# An antibody Fv against an AsnC-family transcriptional regulator

The binder covers a surface where helices lie beside a strand, mixing hydrophobic side chains with polar groups and exposed backbone. The target is an AsnC-family transcriptional regulator from Alphaproteobacteria, possibly just one domain of it. Every structure and outcome here is computed, not measured.

Target sequence: MLKIDETDMRILRAMQADGSKTVTEIAEQVGISQSPCSRRIIQLQEAGIIRGKTVDLDRRRLGFNALVVARVKLNKHDRAGLEAFRRAIRAIPEIQYAVLLLGSFDYHLHIVVRDIDHYHALVQDKLVSLPGVQEMESSVVLDVVKKTTALPI

Starting Fv: VH: QVQLVESGPEMRKPGESLKISCKTSGYKFTMFRLAWVRQLPGKGLQWMGIINPNKGETRYHPSVQGHVTMSTDSSLTTAYLQWSSLKASDTGIYYCARTYPPFKNDYTLYSWGQGTLVTVSS VL: DIQLTQSPDSLAVSLGERATINCKSSQSLYSSSNRTDLLAWYQHKSGQPPKLLFFWVSYRSSGVSDRFSGSGSGTDFTLTIDNLQAEDVALYYCQHAGSSISNFGQGTKLEIK

Numbering runs sequentially along each chain, not by an antibody scheme. Binder residues are marked heavy or light; all others are the target's. Each round modifies the parent sequence, the best design so far.

## Heavy Phe32Ile

Problem: What does heavy Phe32Ile do in CDR-H1?

Solution: It is predicted to be severely damaging. The original ring rests against Val128; with isoleucine, the complex cannot be modelled reliably. A branched side chain may be a poor substitute for a flat ring here.

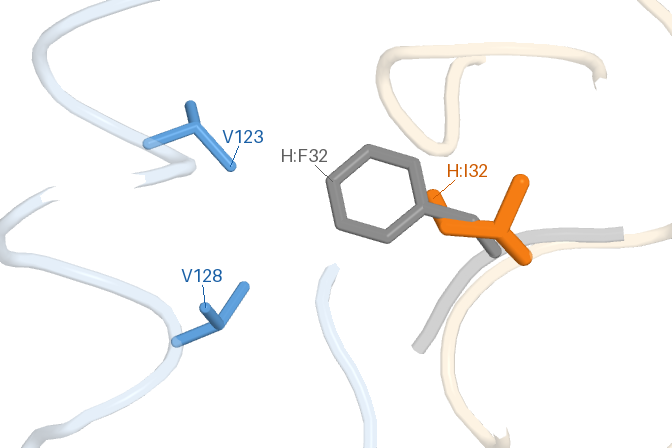
Heavy Phe32Ile near Val123 and Val128, with the old side chain gray, the new one orange and target residues blue. Throughout, dashed lines are the polar contacts of just the one model drawn; some don't hold up in repeat predictions, and the text doesn't count them.

## Heavy Phe32Tyr/Pro102Phe

Problem: How does heavy Phe32Tyr/Pro102Phe, spanning CDR-H1 and CDR-H3, fare?

Solution: The modelled interface improves, and this becomes the parent sequence. Heavy Tyr32 trades Val128 for Gln124. Heavy Phe102 keeps proline's contacts with Val123 and Met136 and its backbone hydrogen bond to Ser138, while adding Val128. Fuller hydrophobic coverage may outweigh losses such as heavy Lys55's salt bridge to Glu135, though neither swap is isolated.

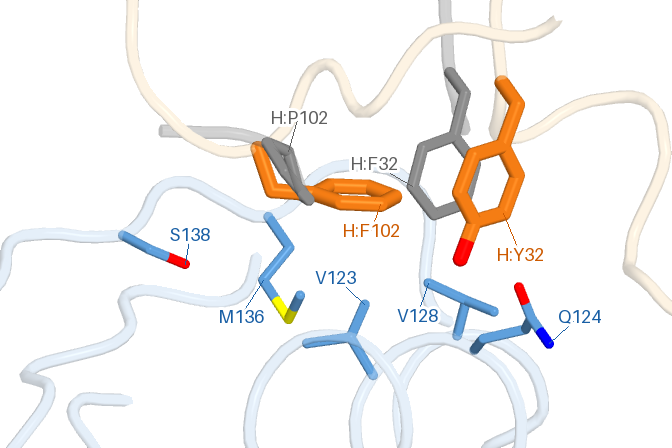
Heavy Phe32Tyr/Pro102Phe with Val123, Gln124, Val128, Met136 and Ser138.

## Heavy Lys28Glu/Phe102Tyr

Problem: What follows from heavy Lys28Glu/Phe102Tyr in those same loops?

Solution: The pair is expected to reduce affinity. Heavy Glu28 lies against Ser129, giving up lysine's hydrogen bond to the Val128 backbone. Heavy Tyr102 gains Tyr119 and a hydrogen bond to His120 but leaves Val128. Either departure could be responsible.

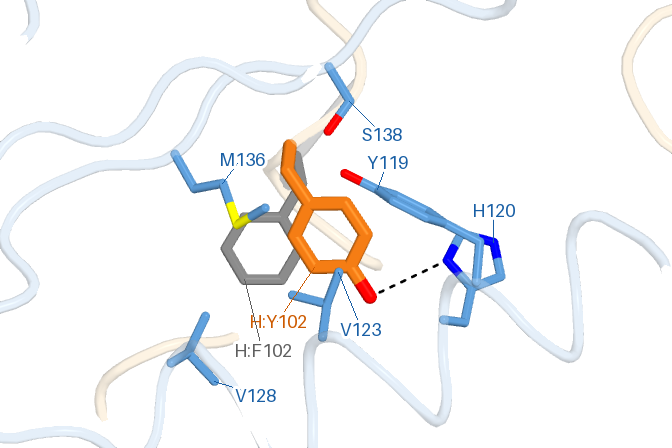
Heavy Phe102Tyr among Tyr119, His120, Val123, Val128 and Met136.

## Heavy Tyr100Phe

Problem: Does removing a CDR-H3 hydroxyl, through heavy Tyr100Phe, matter?

Solution: The swap is predicted to be advantageous and joins the parent sequence. Tyrosine hydrogen-bonds to Gln124 and the His120 backbone. Phenylalanine forfeits those bonds but extends its contact from His120 to Tyr119 and Val123, suggesting that nonpolar packing is worth more here. Light Ser62 also gains a backbone hydrogen bond to Asp117.

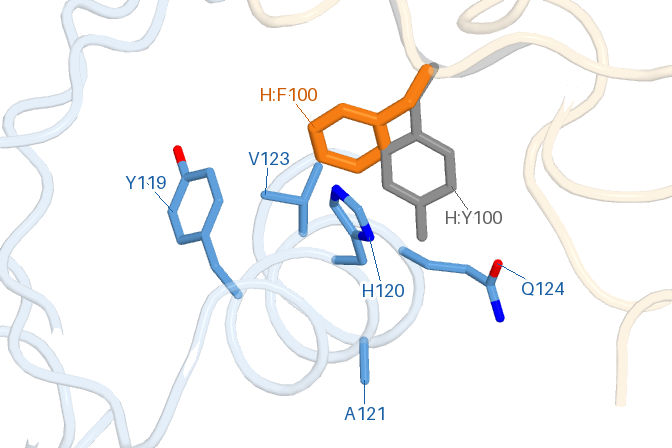
Heavy Tyr100Phe beside Tyr119, His120, Val123 and Gln124.

## Heavy Phe100Leu/light Arg60Tyr

Problem: What happens with heavy Phe100Leu/light Arg60Tyr, in CDR-H3 and CDR-L2?

Solution: The modelled interface deteriorates sharply, leaving no trustworthy binding arrangement. Light Arg60 only grazes Asp117 in the parent sequence, so losing the ring against Tyr119, His120 and Val123 seems the likelier cause.

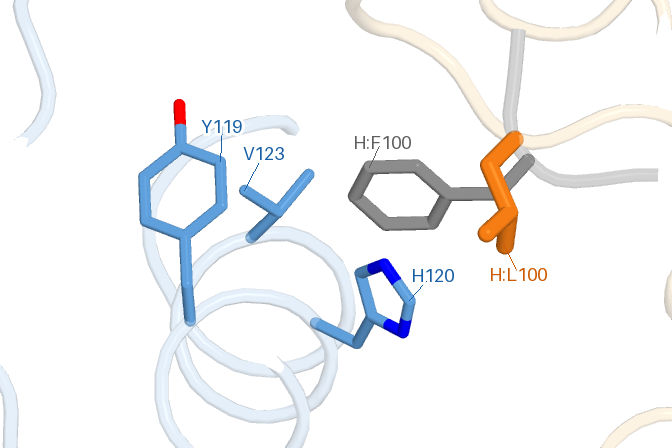
Heavy Phe100Leu near Tyr119, His120 and Val123.

## Heavy Phe103Thr/light Arg60Lys

Problem: How does heavy Phe103Thr/light Arg60Lys affect those two loops?

Solution: A large drop in affinity is expected. Heavy Phe103 spans Tyr119, Ser138 and Val140, whereas the small threonine merely brushes Ser138. Light Lys60 stays marginal near Asp117, which suggests the missing ring matters more.

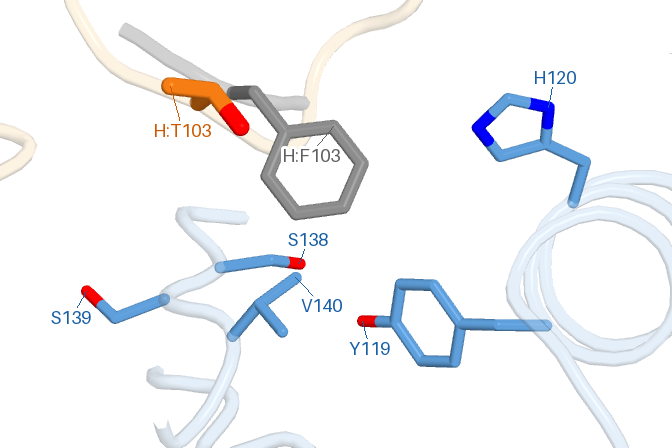
Heavy Phe103Thr with Tyr119, Ser138 and Val140.

## Heavy Phe100Leu

Problem: What does heavy Phe100Leu do alone?

Solution: It is predicted to be strongly damaging. Leucine retains His120 but loses Tyr119 and Val123, and regaining heavy Lys55's salt bridge does not compensate. Hydrophobicity without the ring's breadth appears insufficient.

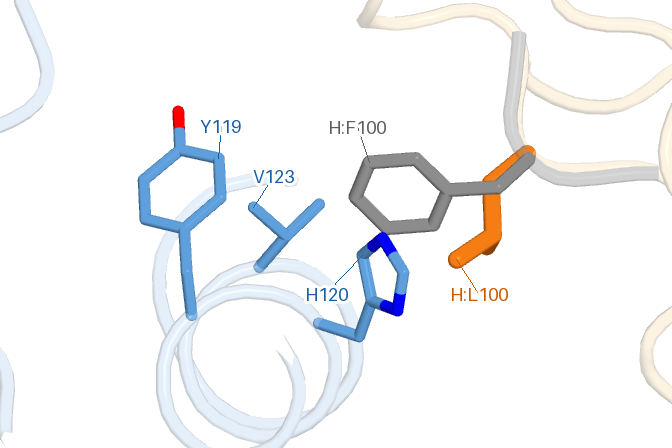
Heavy Phe100Leu opposite Tyr119, His120 and Val123.

## Heavy Tyr27Phe/Phe102Trp

Problem: Where does heavy Tyr27Phe/Phe102Trp, exchanging aromatics in CDR-H1 and CDR-H3, lead?

Solution: Predicted affinity falls steeply. Both rings keep their partners, Gln124 for heavy Phe27 and Val123, Val128 and Met136 for heavy Trp102, so their contacts do not explain it. Heavy Lys28 loses Val128, perhaps reflecting a shifted loop.

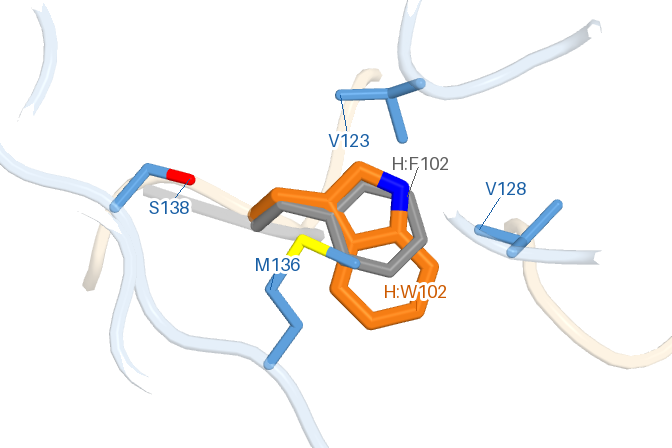
Heavy Phe102Trp with Val123, Val128, Met136 and Ser138.

## Heavy Gly26Arg

Problem: What comes of adding charge to CDR-H1 with heavy Gly26Arg?

Solution: The swap is predicted to be tolerated, with no clear gain, and is not kept. Both residues only skim Gln124, as befits a position on the rim.

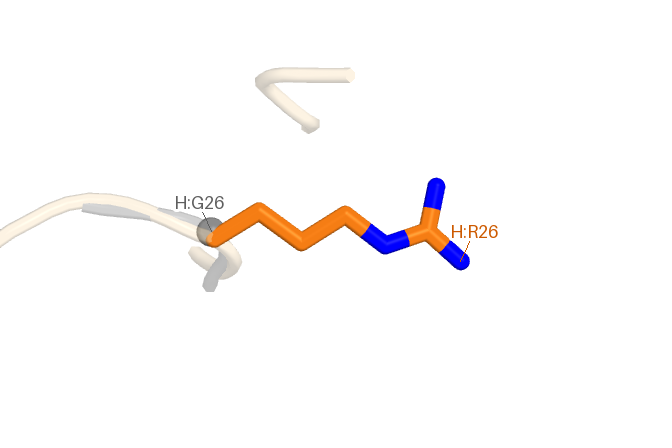
Heavy Gly26Arg, with no target residue close enough to draw.

## Heavy Tyr110Asn/light Arg60Pro

Problem: How about heavy Tyr110Asn/light Arg60Pro, in CDR-H3 and CDR-L2?

Solution: The modelled interface deteriorates greatly. Heavy Tyr110 leans on His120, while the shorter asparagine holds no lasting contact. Light Pro60 remains peripheral to Asp117 but could strain its loop, so the cause is unresolved.

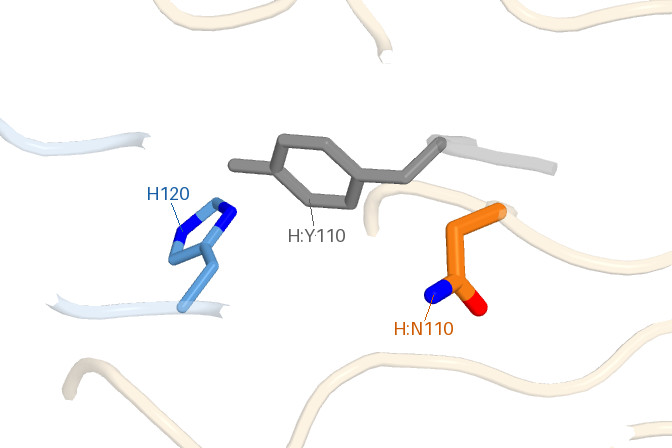
Heavy Tyr110Asn near His120.

## Heavy Arg98Gly

Problem: What is the effect of heavy Arg98Gly at the base of CDR-H3?

Solution: It is expected to reduce affinity substantially. Arginine's hydrogen bond to Gln124 disappears, while heavy Tyr27 loses Gln124 and heavy Lys28 loses Val128. The arginine may therefore also brace CDR-H1.

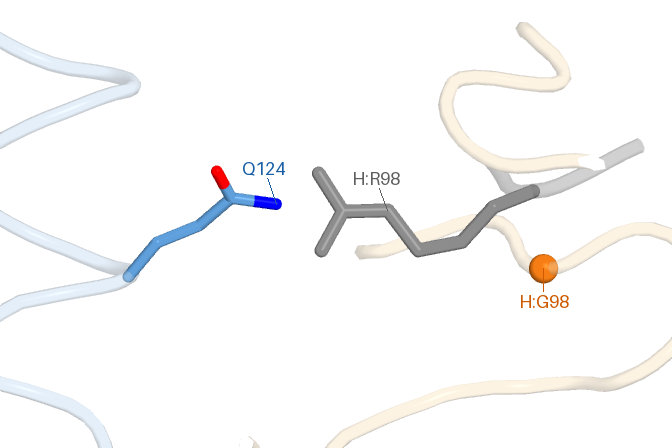
Heavy Arg98Gly with Gln124.

## Light Phe55Glu/Trp56Pro

Problem: What does light Phe55Glu/Trp56Pro do where the framework meets CDR-L2?

Solution: The pair is predicted to be highly damaging. Light Phe55 covers Ile116 and His120, and light Trp56 covers Ile116 and Val140. Glutamate instead brings negative charge near Asp117, and proline makes no persistent contact. Repulsion and lost packing may both contribute.

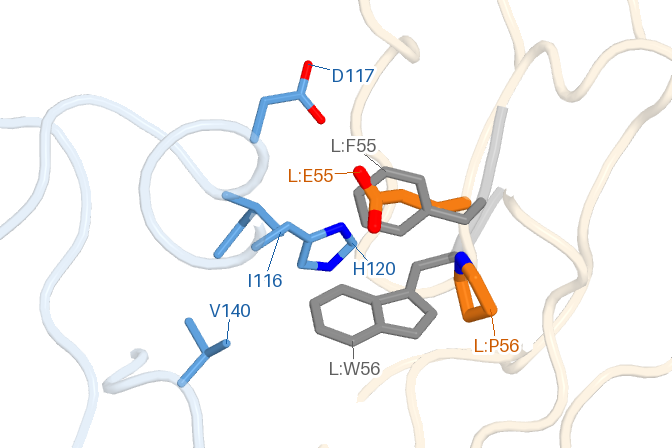
Light Phe55Glu/Trp56Pro with Ile116, Asp117, His120 and Val140.

## Light Arg60Ser

Problem: How does light Arg60Ser alone affect CDR-L2?

Solution: Predicted affinity is about unchanged, and the parent sequence stays. The faint contact with Asp117 goes, as does light Ser62's bond to it. Both seem dispensable, pointing suspicion toward the heavy swaps paired with this position earlier.

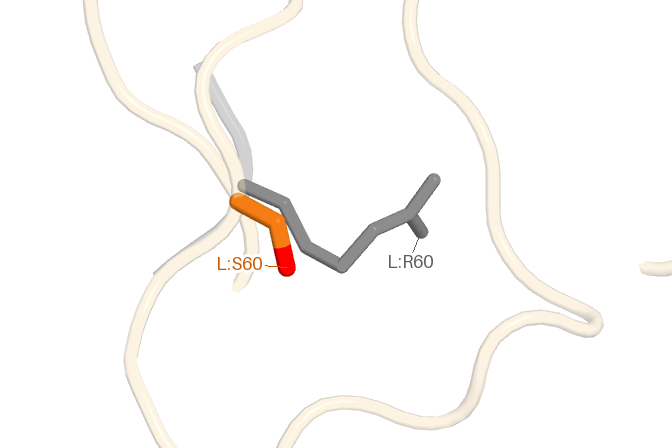
Light Arg60Ser, with no target residue near enough to show.

## Heavy Tyr27Thr

Problem: What results from heavy Tyr27Thr in CDR-H1?

Solution: The modelled interface deteriorates markedly. Threonine replaces ring packing against Gln124 with hydrogen bonds to its backbone and to Ser129, while heavy Lys28 loses its bond to Val128. The new polar contacts apparently cannot repay these losses.

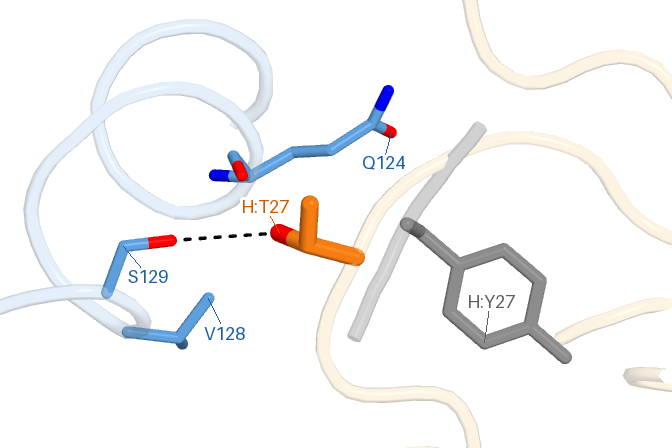
Heavy Tyr27Thr beside Gln124, Val128 and Ser129.

## Heavy Met31Asn/light Tyr59Trp

Problem: How does heavy Met31Asn/light Tyr59Trp, in CDR-H1 and CDR-L2, turn out?

Solution: Much lower affinity is expected. Light Trp59 keeps Ile116 and adds Val140. Heavy Asn31 still meets Val128, but offers it a polar amide, and heavy Lys28 lets go of that valine. The trouble may lie in CDR-H1, though neither swap is tested alone.

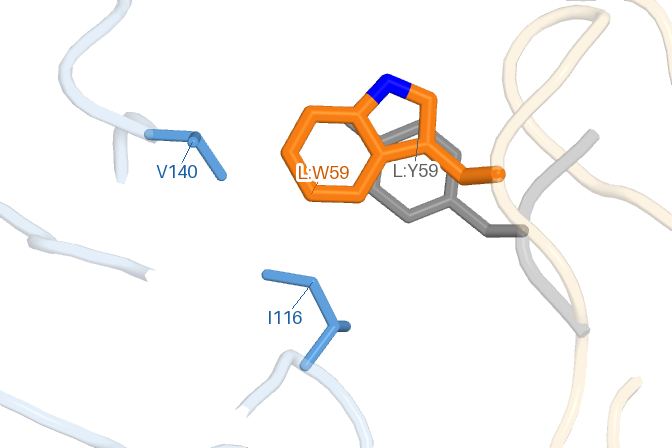
Light Tyr59Trp with Ile116 and Val140.

## Heavy Phe100Trp

Problem: What does a larger CDR-H3 ring, heavy Phe100Trp, bring?

Solution: It is predicted to be damaging, though less so than leucine. Tryptophan keeps His120 and Val123 but misses Tyr119. Of the residues tried here, only phenylalanine contacts that tyrosine, suggesting the closest fit.

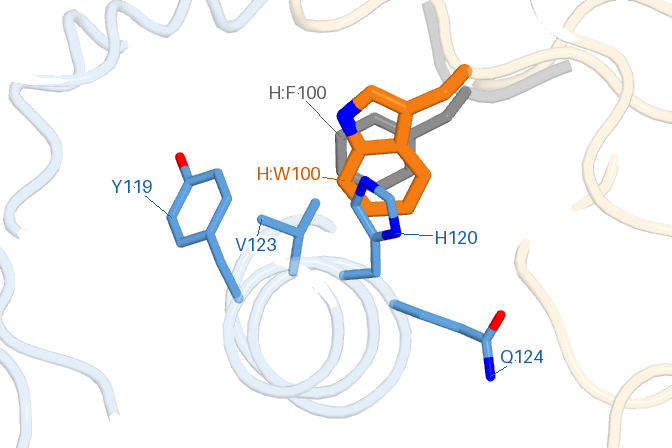
Heavy Phe100Trp among Tyr119, His120, Val123 and Gln124.

## The resulting design

The best design carries heavy Phe32Tyr/Tyr100Phe/Pro102Phe. Its interface is confidently modelled and predicted to be far better than the starting one.

Final Fv: VH: QVQLVESGPEMRKPGESLKISCKTSGYKFTMYRLAWVRQLPGKGLQWMGIINPNKGETRYHPSVQGHVTMSTDSSLTTAYLQWSSLKASDTGIYYCARTFPFFKNDYTLYSWGQGTLVTVSS VL: DIQLTQSPDSLAVSLGERATINCKSSQSLYSSSNRTDLLAWYQHKSGQPPKLLFFWVSYRSSGVSDRFSGSGSGTDFTLTIDNLQAEDVALYYCQHAGSSISNFGQGTKLEIK

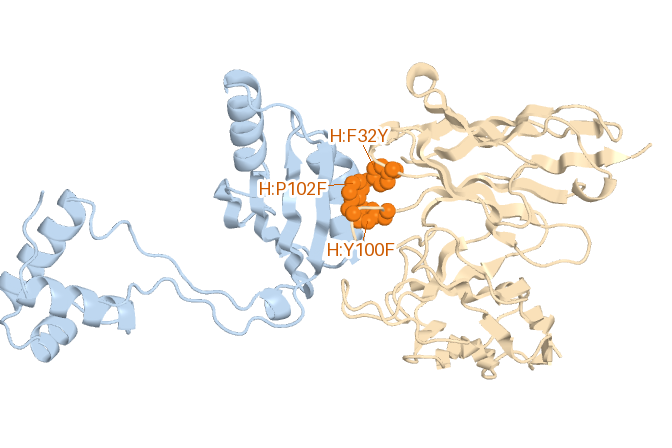
The final complex, with the target pale blue, the binder pale orange and changed side chains as orange spheres.

## What this target wants

The predictions favor a phenylalanine-rich CDR-H3: heavy Phe100 against Tyr119, His120 and Val123; heavy Phe102 over Val123, Val128 and Met136, its backbone bonded to Ser138; and heavy Phe103 reaching Val140. Evidence is firmest for heavy Phe100, since the other two change only in pairs.

Around this core, they favor heavy Arg98 and Tyr27 at Gln124 and an aromatic at heavy 32. Paired swaps also suggest keeping heavy Lys28 and Met31 at Val128, heavy Tyr110 at His120, and light Phe55 and Trp56 over Ile116. Heavy 26 and light 60 each tolerate the single swap tried.

They disfavor replacing interface rings with small or aliphatic side chains, enlarging heavy Phe100 and, more tentatively, placing negative charge beside Asp117. In these models, extra hydrogen bonds do not make up for lost aromatic packing.